The target is the bacterial CRISPR-associated endoribonuclease Cas2.

Target sequence: MKKTRFSDYAVVYDITDDLERARVDKVLKGFGFRIQKSVFECRLDRKNRDELIKKLNALNIQTGFIKIYRLEYSYKSNIIGVKDTDDIDDGYVFVV

Starting minibinder sequence: SDADVARLRGMPDEKILLAIVQFGYKARRTGSPELARVVAEQFALYDQMRANPDGKLTEAQGRRLVDLIHRANEILREIAEAQ

A model of the two together, with the target as the first chain:
Amino acid sequence: MKKTRFSDYAVVYDITDDLERARVDKVLKGFGFRIQKSVFECRLDRKNRDELIKKLNALNIQTGFIKIYRLEYSYKSNIIGVKDTDDIDDGYVFVV
Amino acid sequence: SDADVARLRGMPDEKILLAIVQFGYKARRTGSPELARVVAEQFALYDQMRANPDGKLTEAQGRRLVDLIHRANEILREIAEAQ
């Protein structure tokens, strides 16, 4: 039996055209919630992640980009630090 | 430190934003109200940076953001040690 595995993702976008940005917002509201201007958090299994990517690609964004990062939690350490940006775990990145 | 401030001020906006987003995620996962307050200030500084004429942190903004990052890491260390 196939095991469903969810991961958390941040979707970060910087789109200058208002209509294009509104279309991205509408898609993202169907998959997650806004945590900041131009940032959404989405909890997705692989199927829903692939569906999100397909819908974002179909928008044909011309005035910016969309990047998707996998979020990780580690109880062991304070991994994100100013002294070294290499501590940032990029995980998976998708650029539209 | 001055080196940390200089490094932060030289970082691409995307990396700064991603770092703050990760701290925010950890604040929600740990339920730490103190970390959530620190992260809120980090986002406010990010917004201030974007509003600057050159799109860069000023030296003062950089020093403050460094302090908030150090505080966030300290809170996370304390939480990890309590487990």

Every structure and binding effect described here is a computer prediction, not a measurement.

Does E14->K + Q22->L loosen the binder's hold? On binder helix 2, E14 forms a salt bridge with target K67 and a hydrogen bond with target Y69, while Q22 rests against target L71.

Yes, the predicted hold weakens, so the starting sequence remains the working design. L22 reaches target S74, I79 and I88, but K14 finds no steady partner. Facing a target lysine with another positive charge probably costs more than the new packing returns.

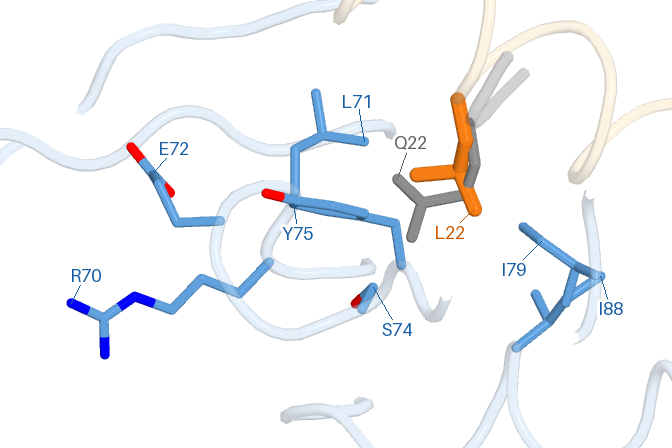
Q22->L near target L71, S74, I79 and I88, with the old side chain gray, the new one orange and target residues blue. Each close-up shows one of several predicted models, with close polar atoms joined by dashes; some don't hold up in repeat predictions, and the text doesn't count them.

How does binding shift, if at all, with K26->F + N73->D? Binder K26 lies against target Y73, and N73, on helix 4, against target N78.

Predicted binding shifts upward, and this mutant becomes the working design. The binder repositions, with F26 against target S74, Y75 and I79 and D73 hydrogen-bonded to target Y75. An aromatic ring plausibly suits this partly nonpolar patch better than lysine, though either swap could be responsible.

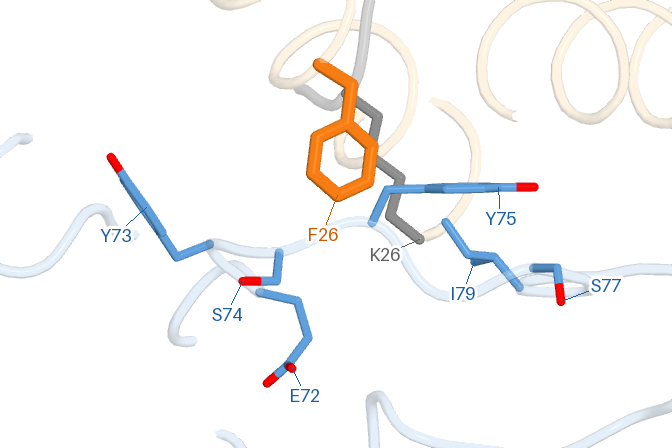
K26->F beside target Y73, S74, Y75 and I79.

If the budget covers only better binders, does E14->D + L18->I qualify? Binder E14 pairs with target K67, and L18 leans on target Y69.

It qualifies: predicted binding rises, and both swaps are kept. D14 preserves the salt bridge and adds a hydrogen bond to target Y69, which I18 also touches. The shorter acid may fit these two partners better, but its effect is not isolated.

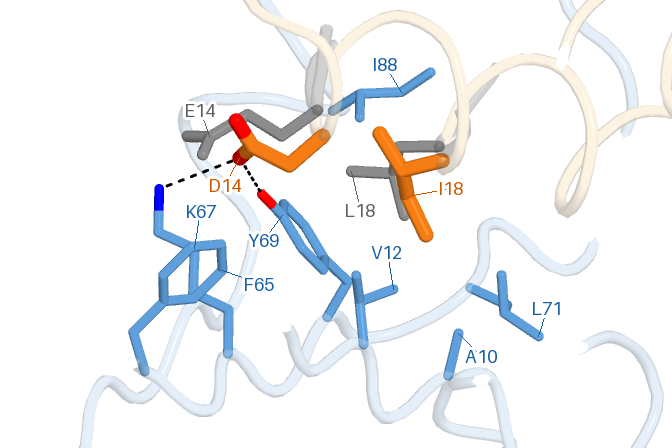
E14->D + L18->I near target F65, K67 and Y69.

Does Q22->I + D73->K weaken the grip? Binder Q22 hydrogen-bonds to the backbone of target E72, and D73 uses its own backbone to bond with target Y75.

Yes, the modelled grip is weaker, and the mutant is dropped. I22 now meets target I88, and K73 meets target G81. Both hydrogen bonds are gone, and simple packing seems a poor replacement.

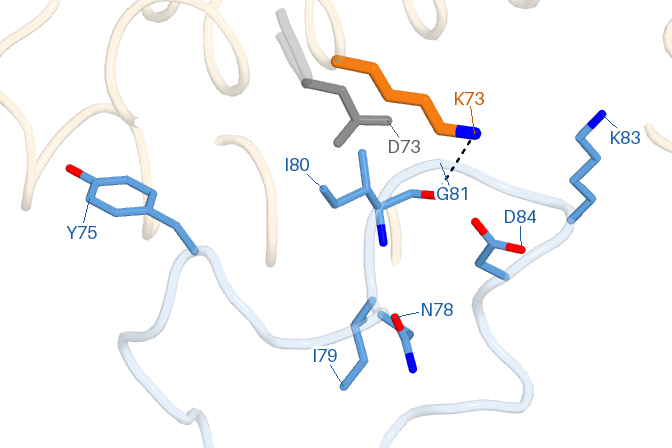
D73->K near target Y75, I79 and G81.

Which way does K15->Y + V21->I + R28->L + R77->N move binding? Binder K15 and R28 form salt bridges with target D89 and E41, respectively. V21 sits against target I35 and V39, while R77 grazes target Y75.

Predicted binding falls sharply, so the working design stands. The mutant cannot be placed on the target with confidence, leaving no new contacts to interpret. Removing two salt bridges is a plausible cause, though no single swap can be blamed.

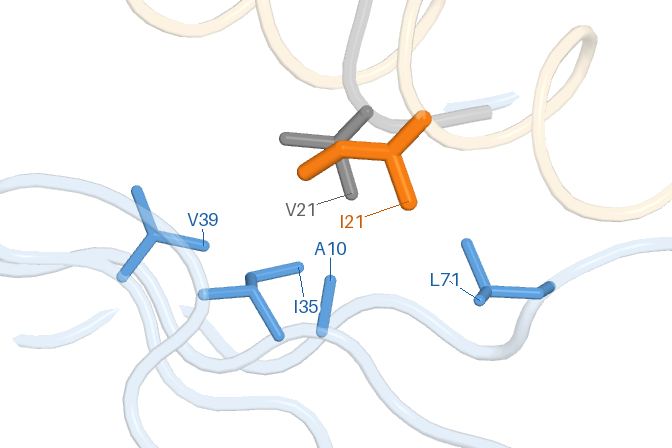
V21->I among target A10, I35, V39 and L71.

Is F26->L + D73->W worth paying for? Binder F26 covers target E72, S74, Y75 and I79, and the backbone of D73 bonds to target Y75.

It isn't; computed binding goes down. The binder shifts, leaving L26 on target Y73 alone and W73 just brushing target V82. Leucine probably cannot span the patch as the ring does, and tryptophan gains little for its bulk.

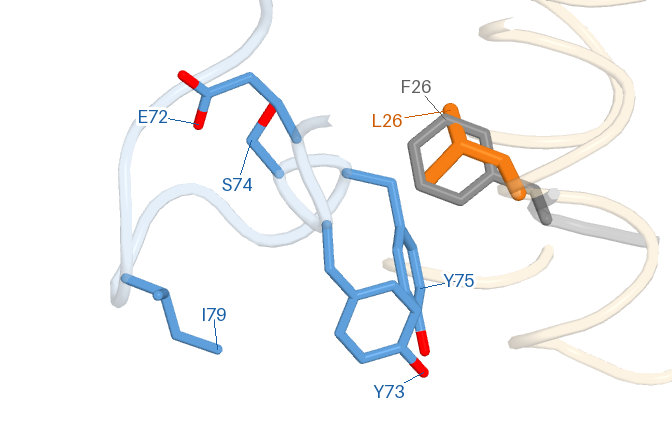
F26->L beside target E72, Y73, S74, Y75 and I79.

Does R29->F + R77->P reduce the hold? Binder R29 lies against target Y73, hydrogen-bonding to both its backbone and side chain, while R77 has only slight contact with target Y75.

Yes, the predicted hold is reduced, and neither swap stays. F29 still touches target Y73, and P77 meets target Y75. Phenylalanine cannot supply arginine's hydrogen bonds, and proline may disturb helix 4, so either could contribute.

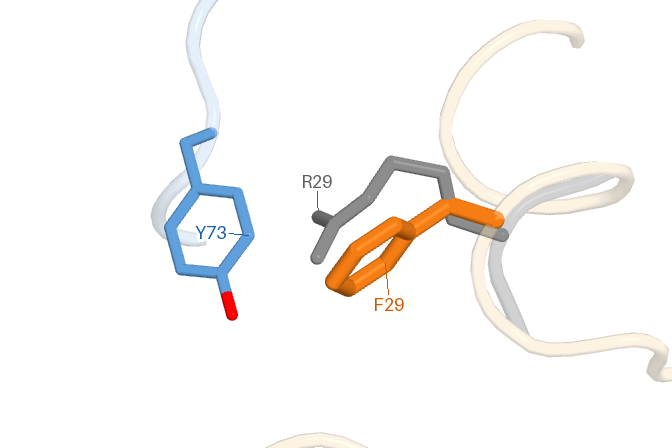
R29->F next to target Y73.

What happens to binding with V21->M + Y25->I? Binder V21 contacts target I35 and V39, while Y25 rests on target D8 and L71 and hydrogen-bonds to that aspartate.

Modelled binding drops steeply, and the mutant is set aside. In a shifted pose, M21 reaches target A10, V39, E41 and L71, and I25 keeps its neighbors but loses the hydrogen bond. Methionine may crowd the target's strands, or the tyrosine hydroxyl may be missed.

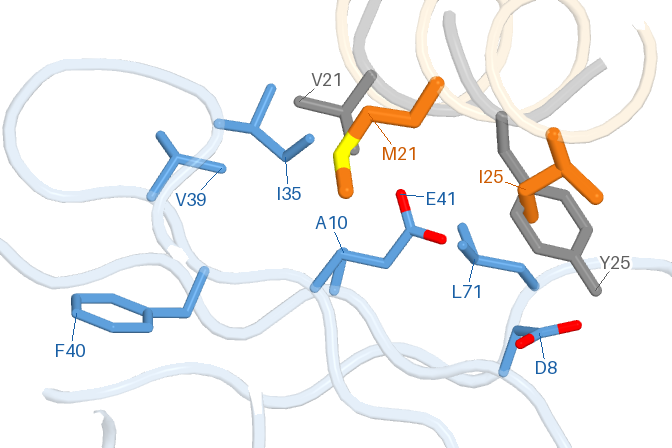
V21->M + Y25->I near target D8, A10, V39, E41 and L71.

Does I18->L + Q22->N earn a place in the budget? Binder I18 touches target Y69, and Q22 bonds to the backbone of target E72.

It doesn't; predicted binding is far lower. L18 still meets target Y69, but N22 only skims target L71, E72 and V82. Binder R29 also loses its bond to the target backbone. Asparagine, one carbon shorter than glutamine, probably cannot reach the old partner.

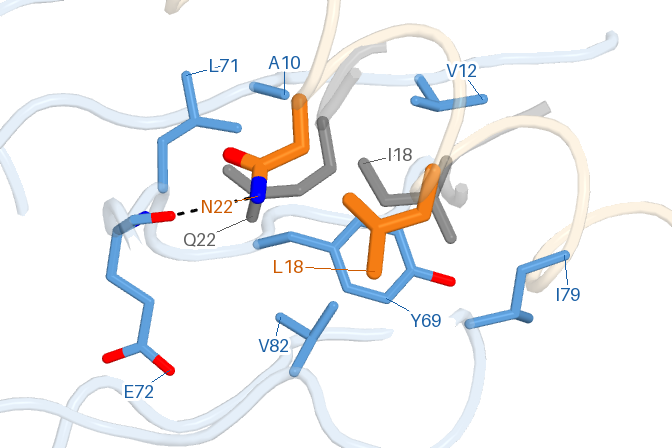
I18->L + Q22->N near target Y69, L71, E72 and V82.

Does A19->R + R29->V loosen the hold? Binder A19 has no steady partner, whereas R29 hydrogen-bonds to target Y73.

No, the predicted hold is about the same, and the working design is unchanged. R19 lies against target I80 and I88 and bonds to the backbone of target G81, while V29 merely grazes target Y75. A gain at one position may offset a loss at the other.

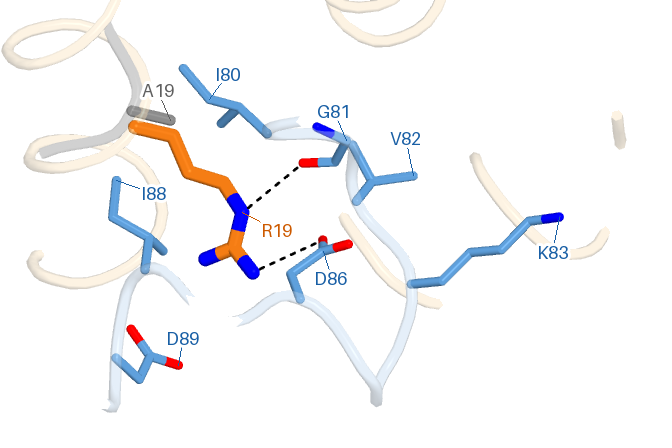
A19->R near target I80, G81 and I88.

How does binding respond to R29->E + F43->M? Binder R29 bonds with target Y73, and F43, on helix 3, presses against target Q36.

Computed binding shifts downward, so the swaps are discarded. M43 maintains contact with target Q36, but E29 has no lasting partner. That points to position 29 as the likelier cause, without clearing the methionine.

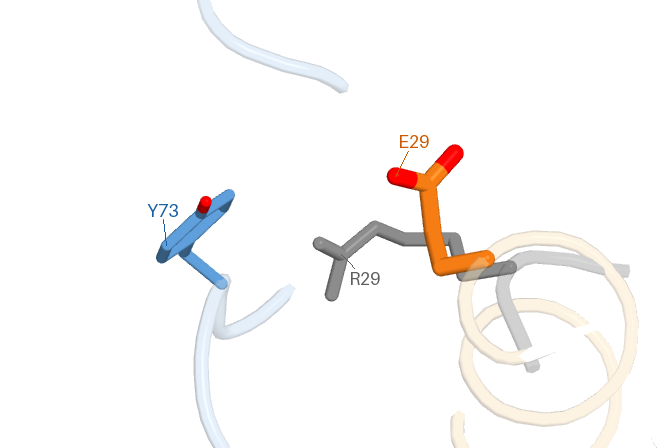
R29->E next to target Y73.

Would R7->V + Q22->N qualify as an improvement? Binder R7, on helix 1, lightly touches target I80, G81 and D84, and Q22 bonds to the backbone of target E72.

It wouldn't; predicted binding declines. V7 makes no steady contact, and N22 rests on target L71 without a hydrogen bond. Binder R29 also exchanges its bonds to target Y73 for a salt bridge with target D8. Again, asparagine looks too short.

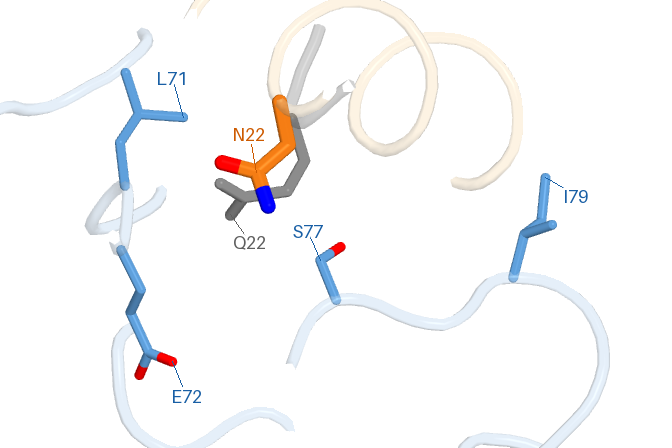
Q22->N near target L71, E72, S77 and I79.

Is the grip reduced by Q22->L + R50->E? Binder Q22 holds the backbone of target E72, and R50, on helix 3, forms a salt bridge with the target's D14.

Yes, the expected grip weakens, and the working design stays. L22 settles against target L71, and E50 hardly reaches target K37. Each swap removes a polar link, and the charge reversal probably suits the target's aspartate poorly.

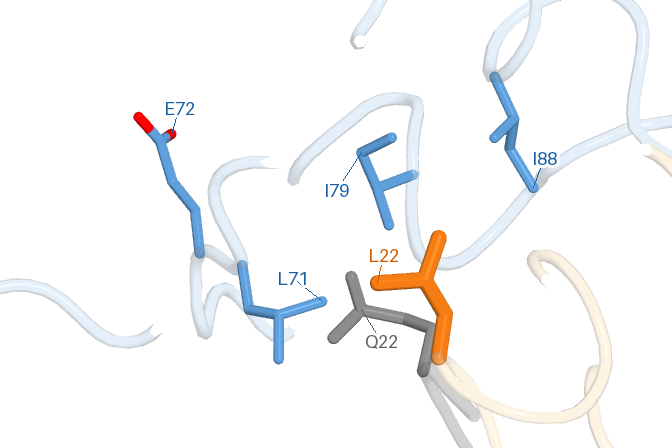
Q22->L near target L71, E72, I79 and I88.

Where does R29->Y + I69->L take binding? Binder R29 hydrogen-bonds to target Y73, and I69, on helix 4, contacts target I80.

Predicted binding moves down, and neither swap is kept. L69 still meets target I80, but Y29 makes only glancing contact with target Y73. Losing arginine's bonds with little in return is the likelier explanation.

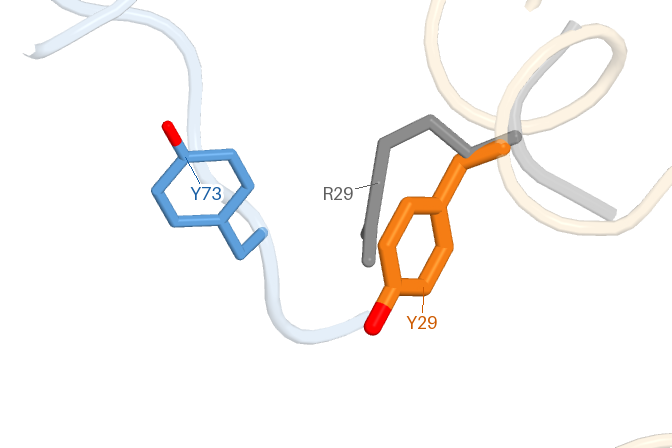
R29->Y next to target Y73.

Does Q22->H + Y25->N justify the expense? Binder Q22 bonds to the backbone of target E72, while Y25 bonds to target D8 and lies against target L71.

It doesn't; modelled binding is much weaker. The binder moves, and H22 touches target L71 without the backbone bond. N25 hydrogen-bonds to target D8 and E41, which hints that polar contacts alone may not replace the tyrosine ring, although the histidine could share the blame.

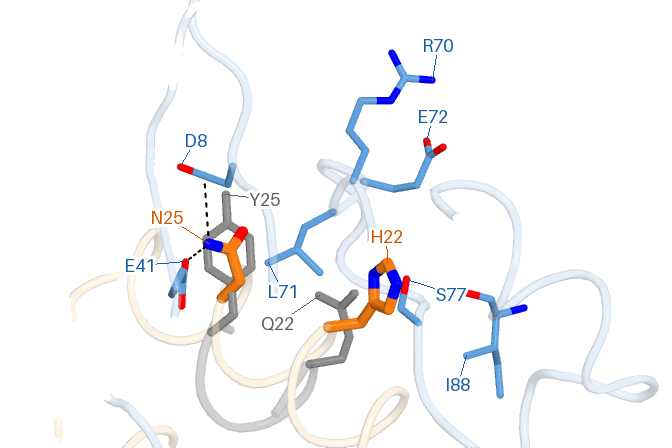
Q22->H + Y25->N near target D8, E41, L71 and E72.

Does D14->S + I18->R + R50->K + L76->Y weaken the hold? Binder D14 bonds with target K67 and Y69, and R50 pairs with the target's own D14. Binder I18 and L76 rest on target Y69 and Y75, respectively.

Yes, the predicted hold weakens, and the mutant is dropped. In a shifted pose, S14, R18 and Y76 hydrogen-bond with target K67, Y69 and Y75, respectively, and K50 keeps its salt bridge. The lost charge pair at binder position 14 may matter, but the contacts give no clear explanation.

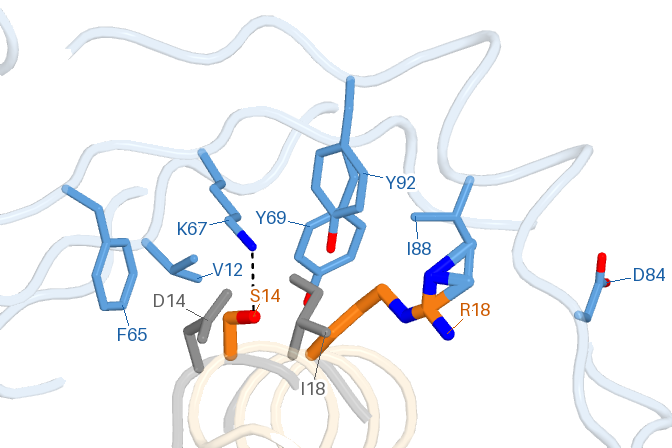
D14->S + I18->R near target F65, K67 and Y69.

How does binding change with R7->V + D14->E + Q22->V + D73->K? Binder R7 skims target I80, G81 and D84, and D14 bonds with target K67 and Y69. Binder Q22 and D73 hydrogen-bond to target E72 and Y75, respectively.

Computed binding shifts far downward, so the working design stands. The binder moves, and V7 has no steady partner. E14 retains the salt bridge and touches target F65, V22 grazes target L71, and K73 meets target I79. Several lost hydrogen bonds probably add up.

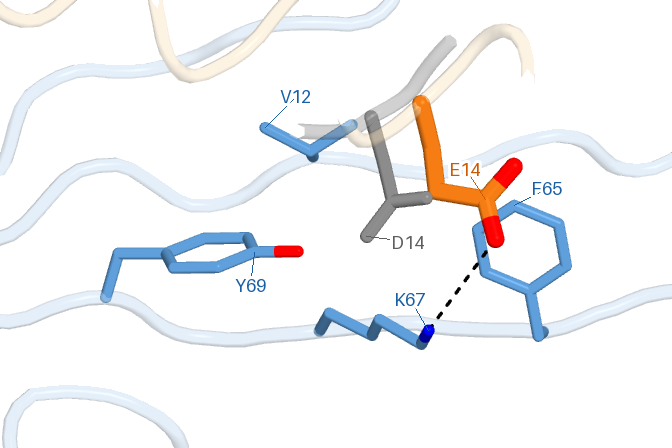
D14->E near target V12, F65, K67 and Y69.

On a tight budget, does Q22->E + F26->E + R28->M + F43->Y qualify? Binder Q22 bonds to target E72, and F26 covers target E72, S74, Y75 and I79. Binder R28 pairs with target E41, and F43 touches target Q36.

It doesn't; predicted binding plunges, and no reliable arrangement of the complex emerges. Placing two acids near target E72 while removing a ring and a salt bridge is probably unfavorable, but the effects cannot be separated.

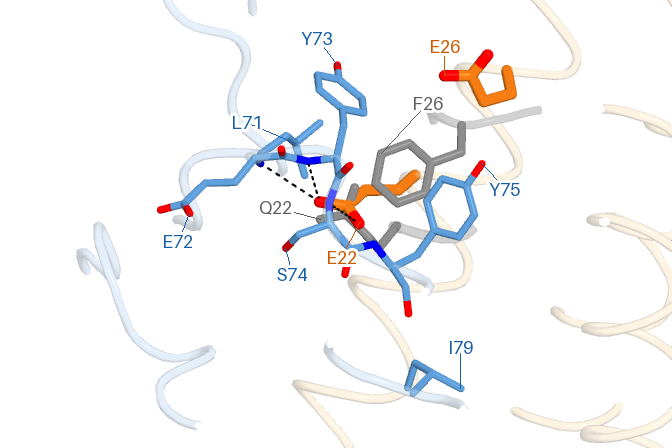
Q22->E + F26->E near target E72, S74, Y75 and I79.

Does Q22->R + F23->L + R29->S + D47->N reduce the hold? Binder Q22, R29 and D47 hydrogen-bond to target E72, Y73 and Q36, respectively, while F23 rests on target I79.

No, the predicted hold becomes firmer, and this mutant becomes the working design. R22 bonds to the backbone of target R70, L23 meets target Y75, S29 touches target Y73, and N47 keeps the bond to target Q36. Binder Y25 gains contact with target E41, E72 and Y73, although binder D14 loses its bond to target Y69. A backbone link from position 22 and fuller packing around Y25 may outweigh the lost bonds, but no swap earns the credit alone.

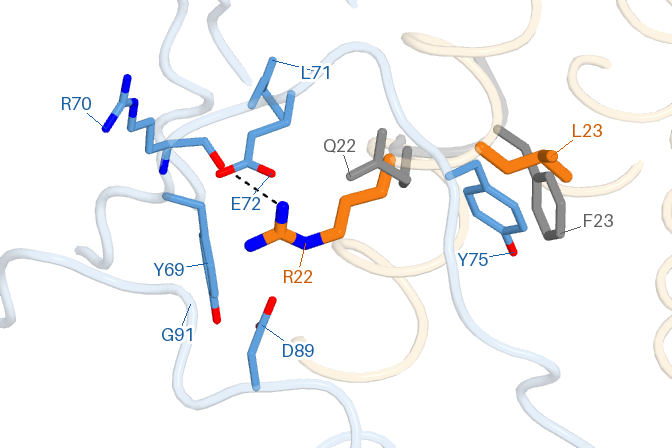
Q22->R + F23->L near target R70, L71, E72 and Y75.

That mutant is the best design overall, with a confidently modelled interface and far better predicted binding than the start. It carries E14->D + L18->I + Q22->R + F23->L + K26->F + R29->S + D47->N + N73->D.

Final sequence: SDADVARLRGMPDDKILIAIVRLGYFARSTGSPELARVVAEQFALYNQMRANPDGKLTEAQGRRLVDLIHRADEILREIAEAQ

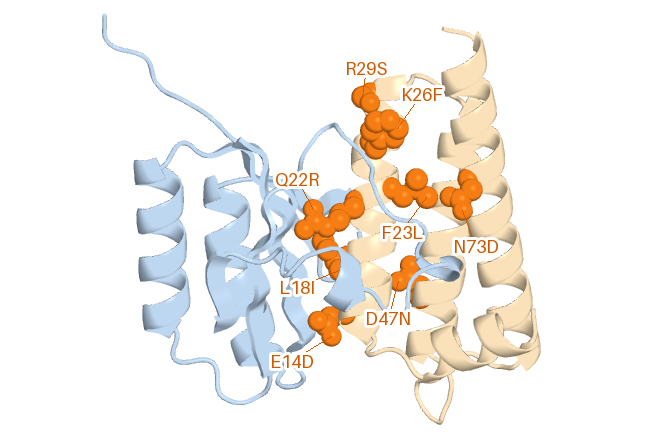
The whole final complex, with the target pale blue, the binder pale orange and side chains that differ from the start as orange spheres.

Against Cas2, the predictions favor an interface carried by binder helix 2. They favor an acid at position 14 facing target K67, and compact nonpolar side chains at 17, 18 and 21 against target I35, V39 and Y69. Position 22 does best with a hydrogen-bond donor long enough to reach the target backbone, such as glutamine or arginine. Tyrosine at 25 and phenylalanine at 26 cover the target loop from L71 to Y75, with the tyrosine also bonding to target D8. Around this core, the favored designs keep arginines at 28 and 50 for target E41 and D14, a hydrogen-bonding group at 47 for target Q36, and aspartate at 73.

The predictions disfavor mutants that break those salt bridges, put short or nonpolar residues at 22, or remove the rings at 25 and 26. Position 29 accepts a small residue alongside other swaps, whereas mutants with an acid or an aromatic ring there fare worse. Because every mutant combines swaps, each of these preferences remains an inference.